# Mutating a minibinder against a Cyanovirin-N domain-containing protein

The target is a Cyanovirin-N domain-containing protein from Nectriaceae.

Target sequence: MKTTAMLIIAAFAGSVLSLEVKDASTPGGGTPGSPACLRQCLITISPVDGASTQRSDGFPGSCKEYATGQLKGINRSVDGGRLNINGVGGNLVIDFVKNGRDRRASFTNCKEAVFTGAQCSLKQGGCDKQAESG

Starting binder: MTKKERKRLEKILKILNKQFKILSKQQFKVKKQIDKVEAENNDKKEIKRLEKILSTLRKQQDTVFQQIKVIVKILEAN

The two are predicted to dock like this:
């Protein structure tokens, strides 16, 4: 009972920090020398209990390029600044800094929609969040 | 690549995905322990020790992640 209650509280605390990854690529970017669509991976990070309501950022590149490690840009989009995104094979790792500490959110079983960013369509993809270390 | 070779790589990939998930769960447990220590007495030395364990688990997970990447690349090329 006590362990179950602590797990529920910890799970809700982890769930309050909501991290959604989806392909937000926009069709129609077919300028000569440009991709056929503007590829974007949208990362939405929602606040922990008692924090501001939400922060979200669009990142250039498709979710597939992040998931395969072909695009490894560091982008600041959350409290504490730094964000690094890597994914492959349905697994997604997001490294970030929160309150001066290195943290990691891990996702498994990411739907193919999260990793089909080569297609120029918006898809709602789900990932099973496995852990956030910190 | 033959069908047997592909099947063998897919089996290895399943094992690596399982290890990835185990490492994620281990990191979660250590993070929960950090939260507990912070709530009970905020023992900075114990927190620092636990943060080192987290860092090690992240590095181990990075190794598994790179192995998955290699296999996925091979499978996608065939």
């Amino acid at each position: 009972m006590k362990t179950t209650a602590m797990l529920i509280i910890a799970a809700f605390a982890g769930s309050v920090l909501s991290l959604e990854v989806k392909d937000a690529s926009t069709p129609g970017g077919g300028t000569p020398g440009s991709p056929a669509c503007l590829r974007q991976c949208l990362i939405t990070i929602s606040p922990v209990d008692g924090a501001s309501t939400q922060r979200s950022d669009g990142f250039p590149g498709s979710c597939k390029e992040y998931a395969t490690g072909q695009l490894k840009g560091i982008n600041r989009s959350v409290d504490g600044g730094r964000l690094n995104i890597n994914g492959v094979g349905g697994n997604l790792v997001i490294d970030f800094v929160k309150n001066g500490r290195d943290r990691r959110a891990s996702f498994t079983n990411c739907k193919e929609a999260v990793f089909t960013g080569a297609q120029c369509s918006l898809k709602q993809g789900g990932c099973d969040k496995q852990a956030e270390s910190g | 690549m033959t069908k047997k070779e592909r099947k063998r790589l897919e089996k290895i990939l399943k094992i690596l995905n399982k290890q990835f998930k185990i490492l994620s769960k281990q990191q979660f447990k250590v993070k929960k322990q950090i939260d507990k220590v912070e709530a009970e007495n905020n023992d900075k030395k114990e927190i620092k020790r636990l943060e080192k364990i987290l860092s090690t688990l992240r590095k181990q997970q990075d190794t598994v992640f790179q192995q998955i990447k290699v296999i996925v690349k091979i499978l996608e090329a065939n």

All structures and binding outcomes here are computed predictions, and none has been measured.

## F65M

Q: How does F65M affect predicted binding to the target?

A: Favourably: predicted binding improves, and this variant becomes the baseline. On the binder's second helix, Met65 lies against target Asn86, Gly87, Val88 and Val93, just as Phe65 did. A flexible hydrophobic chain may fit this patch better than a rigid ring. Binder Arg58 also gains contact with target Arg103.

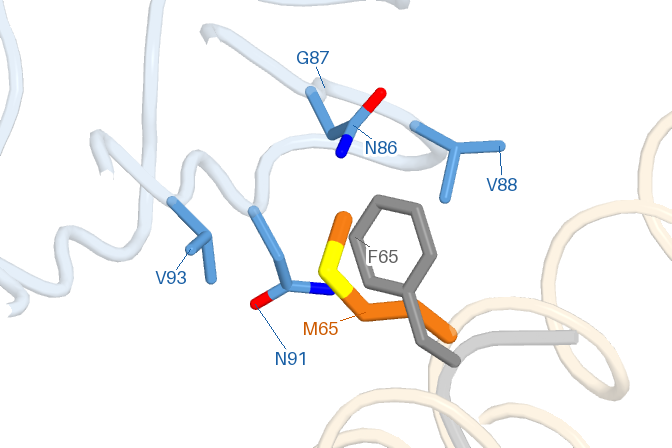
F65M near target Asn86, Val88 and Val93, with the old side chain gray, the new one orange and target residues blue. These views use one predicted model apiece and draw its polar contacts as dashes; the description keeps to bonds found in a majority of the models.

## S24Q and Q61W

Q: Is the S24Q, Q61W variant expected to bind less well than the baseline?

A: Yes, far weaker binding is predicted. In the baseline, binder Ser24, on the first helix, grazes target Ser106 and Ala131, while binder Gln61 hydrogen-bonds to target Arg104. The variant cannot be placed reliably. Added bulk or loss of that bond could be responsible.

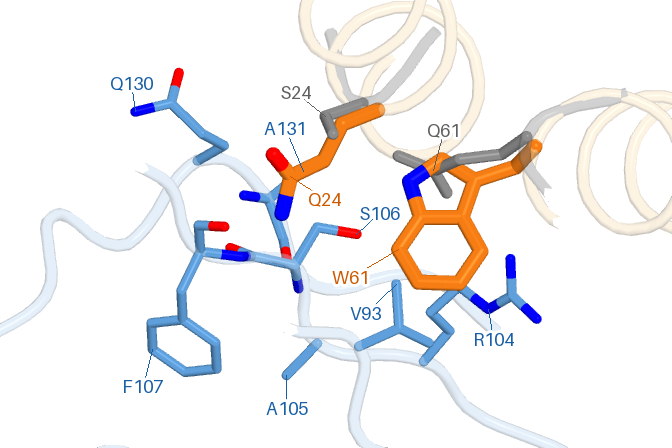
S24Q and Q61W overlaid on the baseline pose, near target Arg104, Ser106 and Ala131.

## Q61Y and I68R

Q: Should I expect Q61Y with I68R to boost binding?

A: No, expect a steep decline. The binder gives up the glutamine that bonds to target Arg104, and a charged arginine replaces the isoleucine resting against hydrophobic target Val88. Either could hurt, but no dependable pose emerges.

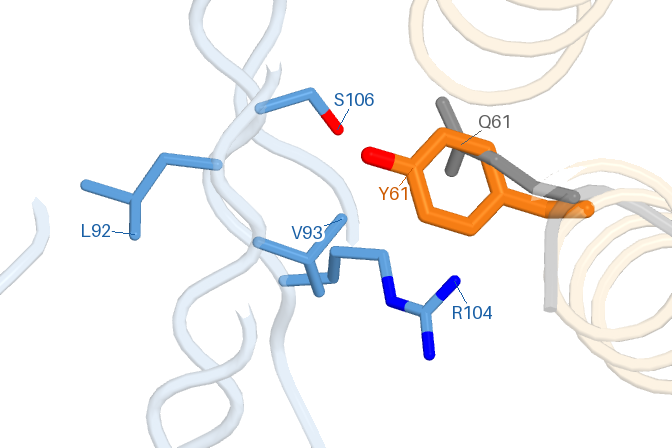
Q61Y overlaid on the baseline pose, near target Val93, Arg104 and Ser106.

## F28Y

Q: Is F28Y likely to harm binding?

A: No, it is predicted to be about neutral, and the baseline stands. Phe28, on the binder's first helix, brushes target Glu132 and Ser133. Tyrosine sits just as loosely by target Phe12, Ala131 and Glu132, so its hydroxyl apparently adds little.

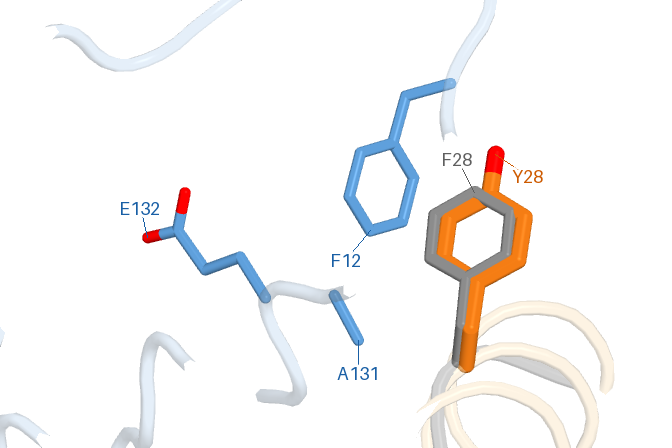
F28Y beside target Phe12, Ala131 and Glu132.

## F28L

Q: What is the call on F28L: keep, cut or indifferent?

A: Indifferent; predicted binding is roughly flat, so binder Phe28 stays. Leucine makes no lasting contact with the target, suggesting that the ring's light contacts contribute little.

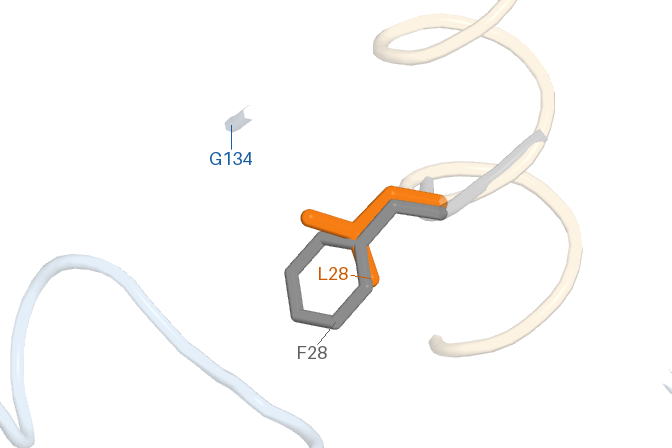
F28L with target Gly134.

## K25Q and M65A

Q: What effect do K25Q and M65A have on predicted binding?

A: An unfavourable one: modelled binding suffers. Neither lysine nor glutamine at binder position 25 steadily engages the target. Binder Ala65 only skims target Val88, where methionine covered a whole patch. That lost packing is the likelier cause, though the mutations are not tested separately.

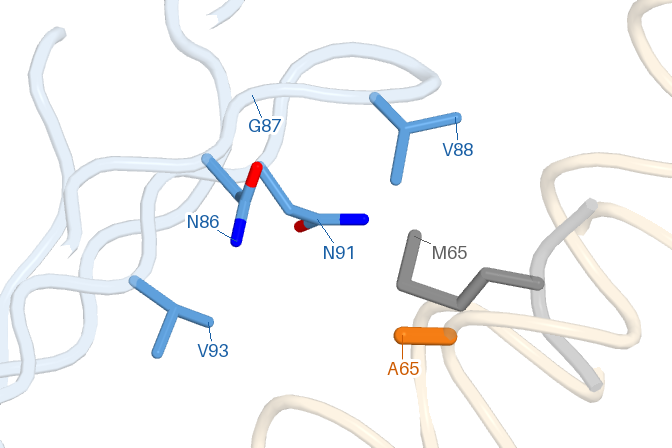
M65A beside target Asn86, Gly87, Val88 and Val93.

## S24E and K31E

Q: Would the S24E, K31E variant be expected to bind less well than the baseline?

A: Yes, weaker binding is predicted. Binder Lys31 rests against target Ser133 and Gly134, close to the positive target Arg103. Glutamate might seem a better match, yet the variant has no reliable pose. It may lose the lysine's packing, or binder Glu24 may be too large beside target Ser106.

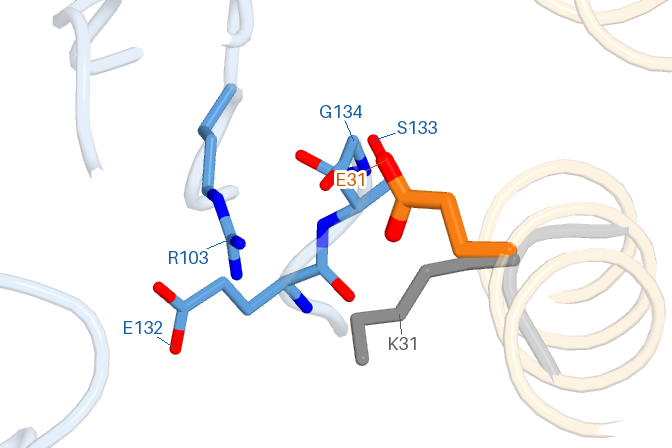
K31E overlaid on the baseline pose, near target Arg103, Ser133 and Gly134.

## L54S and Q61D

Q: Should I expect a boost in binding from L54S and Q61D?

A: No, expect a large drop. Binder Leu54 lightly touches target Ser133 and Gly134 in the baseline, and serine removes its hydrophobic bulk. Binder Asp61 could attract target Arg104, but may be too short to reproduce glutamine's hydrogen bond. The variant's placement is too uncertain to tell.

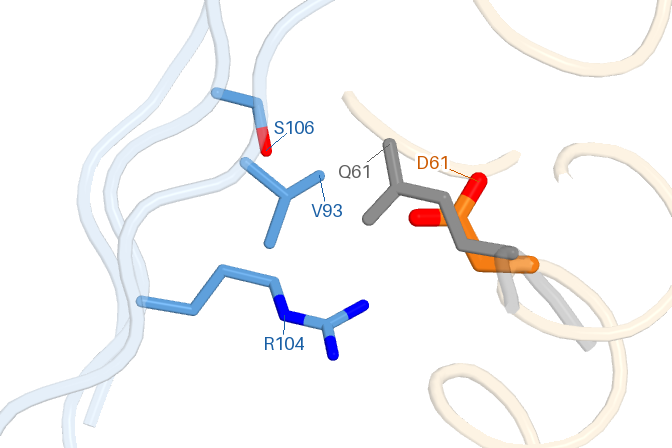
Q61D overlaid on the baseline pose, near target Val93, Arg104 and Ser106.

## F20R

Q: Is F20R likely to be harmful to binding?

A: Yes, it is predicted to be very harmful. Binder Phe20 lies across target Asn91, Val93, Ser106 and Thr108, and with arginine no convincing complex forms. This uncharged strand surface probably suits an aromatic ring much better than a charge that must shed water.

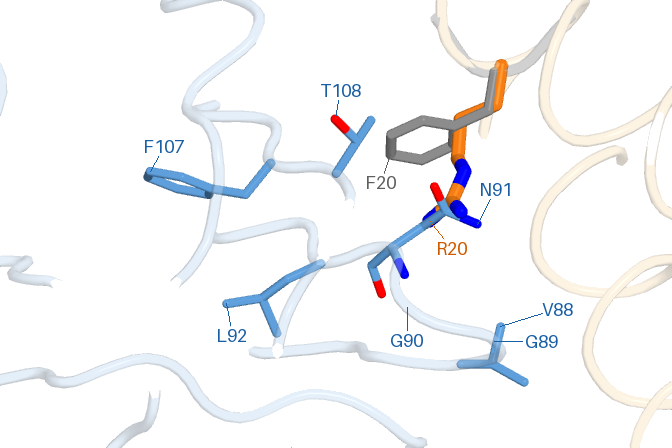
F20R overlaid on the baseline pose, near target Val88, Asn91 and Thr108.

## F28M and R58Y

Q: Keep, cut or indifferent for F28M with R58Y?

A: Keep; predicted binding improves greatly, and both mutations join F65M in the baseline. Binder Tyr58 retains arginine's packing against target Arg103 and Arg104 and its backbone hydrogen bond to Arg104. It trades a bond to the backbone of target Asp102 for bonds to target Ser133 and the backbones of Arg104 and Ser133. It also removes a positive charge beside Arg104.

Binder Met28 only brushes target Ala131, Glu132 and Ser133. Elsewhere, binder Ser24 gains a hydrogen bond to target Ser106, binder Lys31 settles against target Arg103, and binder Met65 leaves target Asn86. Tyrosine offers the clearer explanation, but neither mutation is tested alone.

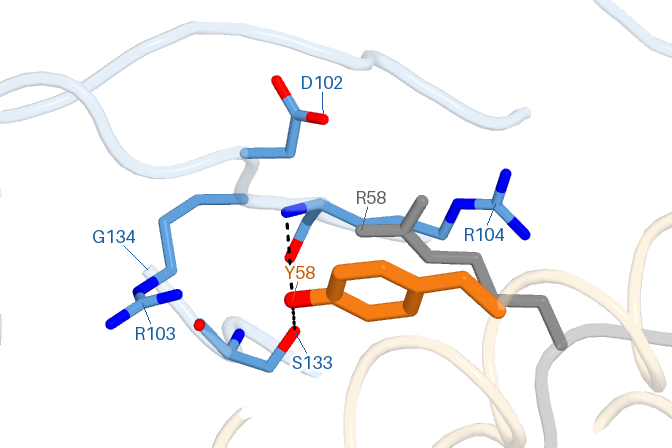
R58Y beside target Arg103, Arg104 and Ser133.

## D35R and E38Q

Q: How would you characterise the effect of D35R and E38Q?

A: Very unfavourable: computed binding suffers badly. Binder Glu38 forms a salt bridge with target Arg101, which neutral Gln38 hardly contacts. Binder position 35 has no stable target partner before or after. The lost bridge and the added positive charge both plausibly disfavour this arginine-rich region.

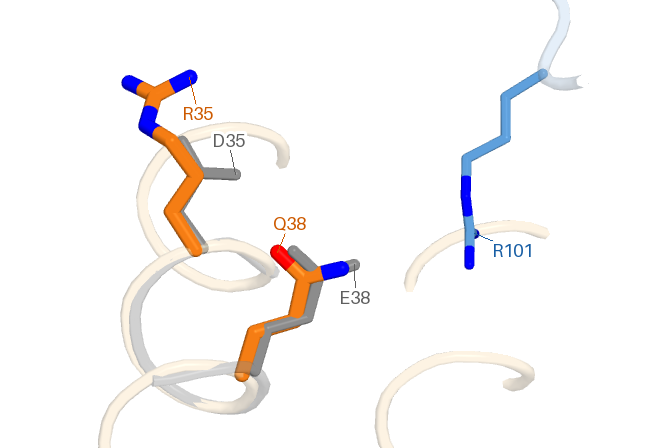
D35R and E38Q with target Arg101.

## K21N and Q27W

Q: Would the K21N, Q27W variant be expected to bind less well than the baseline?

A: Yes, much poorer binding is predicted, with no trustworthy pose. In the baseline, binder Lys21 leans on target Gln130, and binder Gln27 grazes target Arg104 and Ser133. Asparagine may fall short of its partner, or tryptophan may crowd the interface.

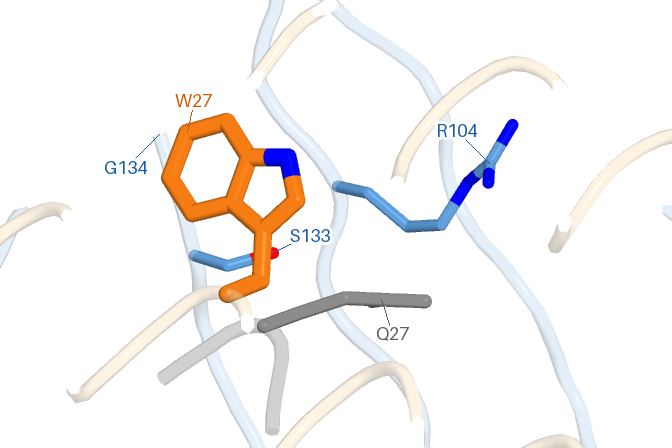
Q27W beside target Arg104, Ser133 and Gly134.

## Q27Y

Q: Should I expect Q27Y to boost binding?

A: No, expect a decline. Binder Tyr27 turns glutamine's glancing contact with target Arg104 into packing and a hydrogen bond to its backbone. However, binder Lys21 loses its packing with target Gln130, as does binder Lys31 with target Ser133 and Gly134. The local gain seems to cost more elsewhere.

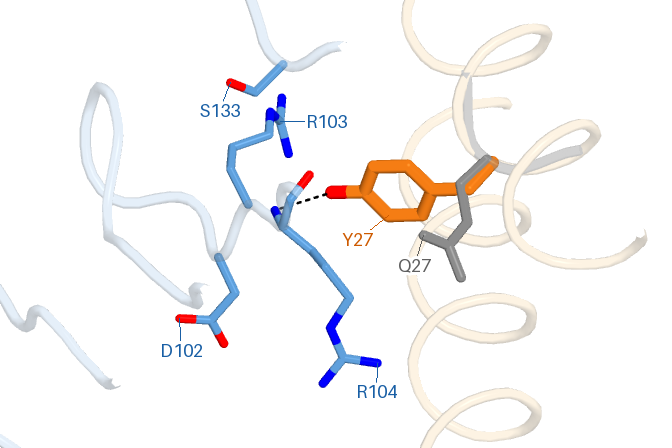
Q27Y beside target Arg103, Arg104 and Ser133.

## M28L and I68V

Q: Are M28L and I68V likely to harm binding?

A: Yes, severe harm is predicted. Binder Leu28 still skims target Ala131 and Glu132, though no longer Ser133, and binder Val68 still meets target Val88. Binder Leu54 loses target Arg103, while binder Met65 regains target Asn86. These modest shifts do not explain so large a drop.

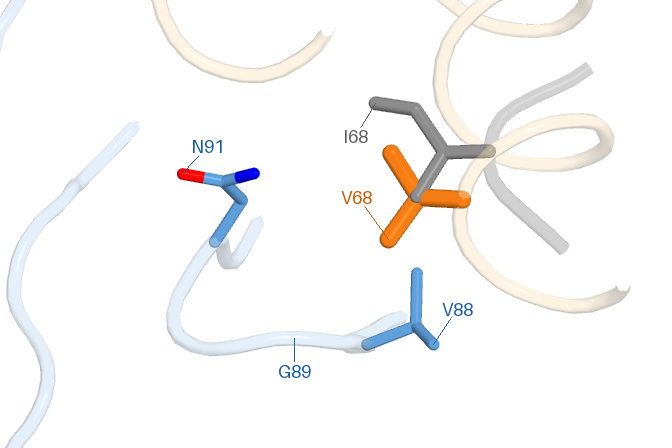
I68V beside target Val88, Gly89 and Asn91.

## K25D

Q: What is the call on K25D: keep, cut or indifferent?

A: Cut; modelled binding worsens. Binder Lys25 now grazes target Gln130 and Ala131, whereas aspartate reaches only Gln130. The contacts offer little explanation, though aspartate's poor helix-forming tendency could contribute.

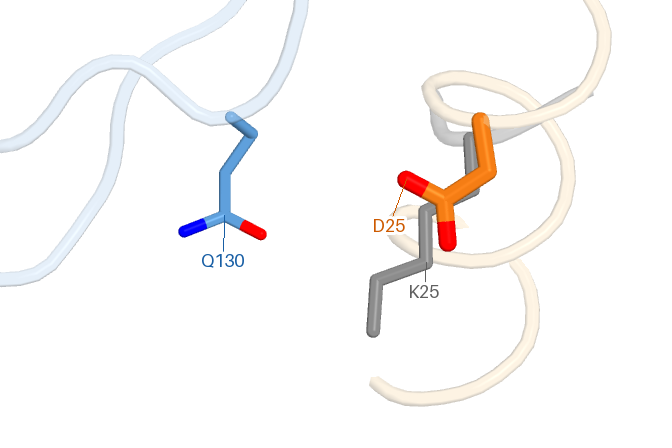
K25D beside target Gln130.

## Q61Y

Q: What does Q61Y alone do to modelled binding?

A: It is strongly unfavourable: predicted binding falls sharply, and the binder can no longer be placed with confidence. This isolates binder Gln61 as important. Its hydrogen bond to target Arg104 probably depends on both length and polarity, which also fits the variants containing tryptophan or aspartate here.

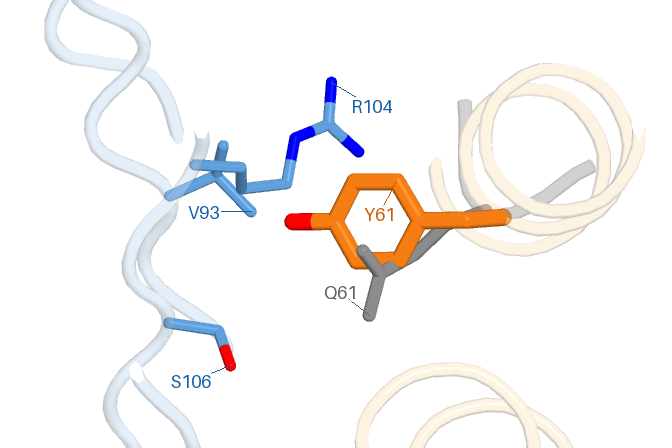
Q61Y overlaid on the baseline pose, near target Val93, Arg104 and Ser106.

## F20K and K31E

Q: Is the F20K, K31E variant expected to bind less well than the baseline?

A: Yes, far weaker binding is predicted, and the pose is uncertain. As with F20R, a charge replaces the binder's ring over target Val93. The binder also gives up Lys31, which contacts target Arg103 and Ser133 and hydrogen-bonds to the backbone of target Gly134. Either loss could matter.

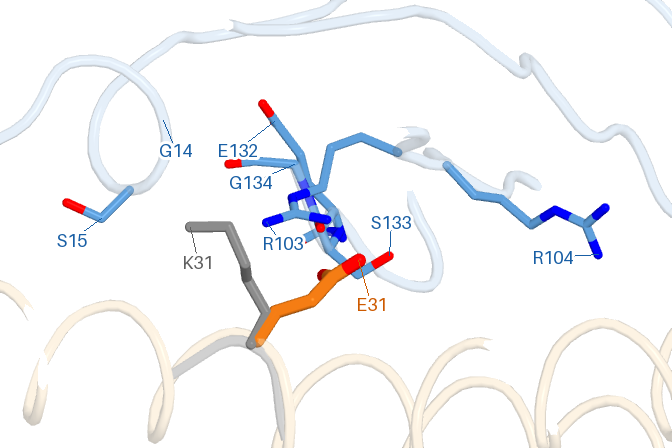
K31E overlaid on the baseline pose, near target Arg103, Ser133 and Gly134.

## The design with F28M, R58Y and F65M

The best design carries these three mutations and is predicted to bind far better than the starting binder.

Final sequence: MTKKERKRLEKILKILNKQFKILSKQQMKVKKQIDKVEAENNDKKEIKRLEKILSTLYKQQDTVMQQIKVIVKILEAN

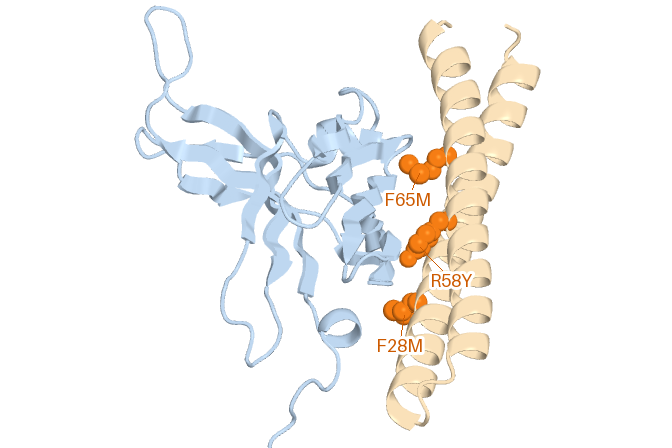
The whole final complex, with the target pale blue, the binder pale orange and the F28M, R58Y and F65M side chains as orange spheres.

## What the predictions favour

On the uncharged surface around target Val88, Asn91 and Val93, the predictions favour hydrophobic binder side chains: a ring at Phe20, a flexible chain at Met65, and Ile68. Nearby, binder Asn17 and the small Ser24 hydrogen-bond to target Asn91 and Ser106, respectively.

Around target Arg101, Arg103 and Arg104, they favour acids and neutral hydrogen-bonding groups. Binder Glu38, Glu51 and Asp62 supply salt bridges, although the last two are never varied. Binder Gln61 bonds to target Arg104, and binder Tyr58, introduced together with Met28, links that arginine's strand to target Ser133.

The clearest things to avoid in the binder are a positive charge at position 20, replacement of Gln61, large rings at 27 and aspartate at 25. Paired mutations also caution, less conclusively, against shrinking 65 or 68, enlarging 24, neutralising Glu38 or reversing the charge of Lys31.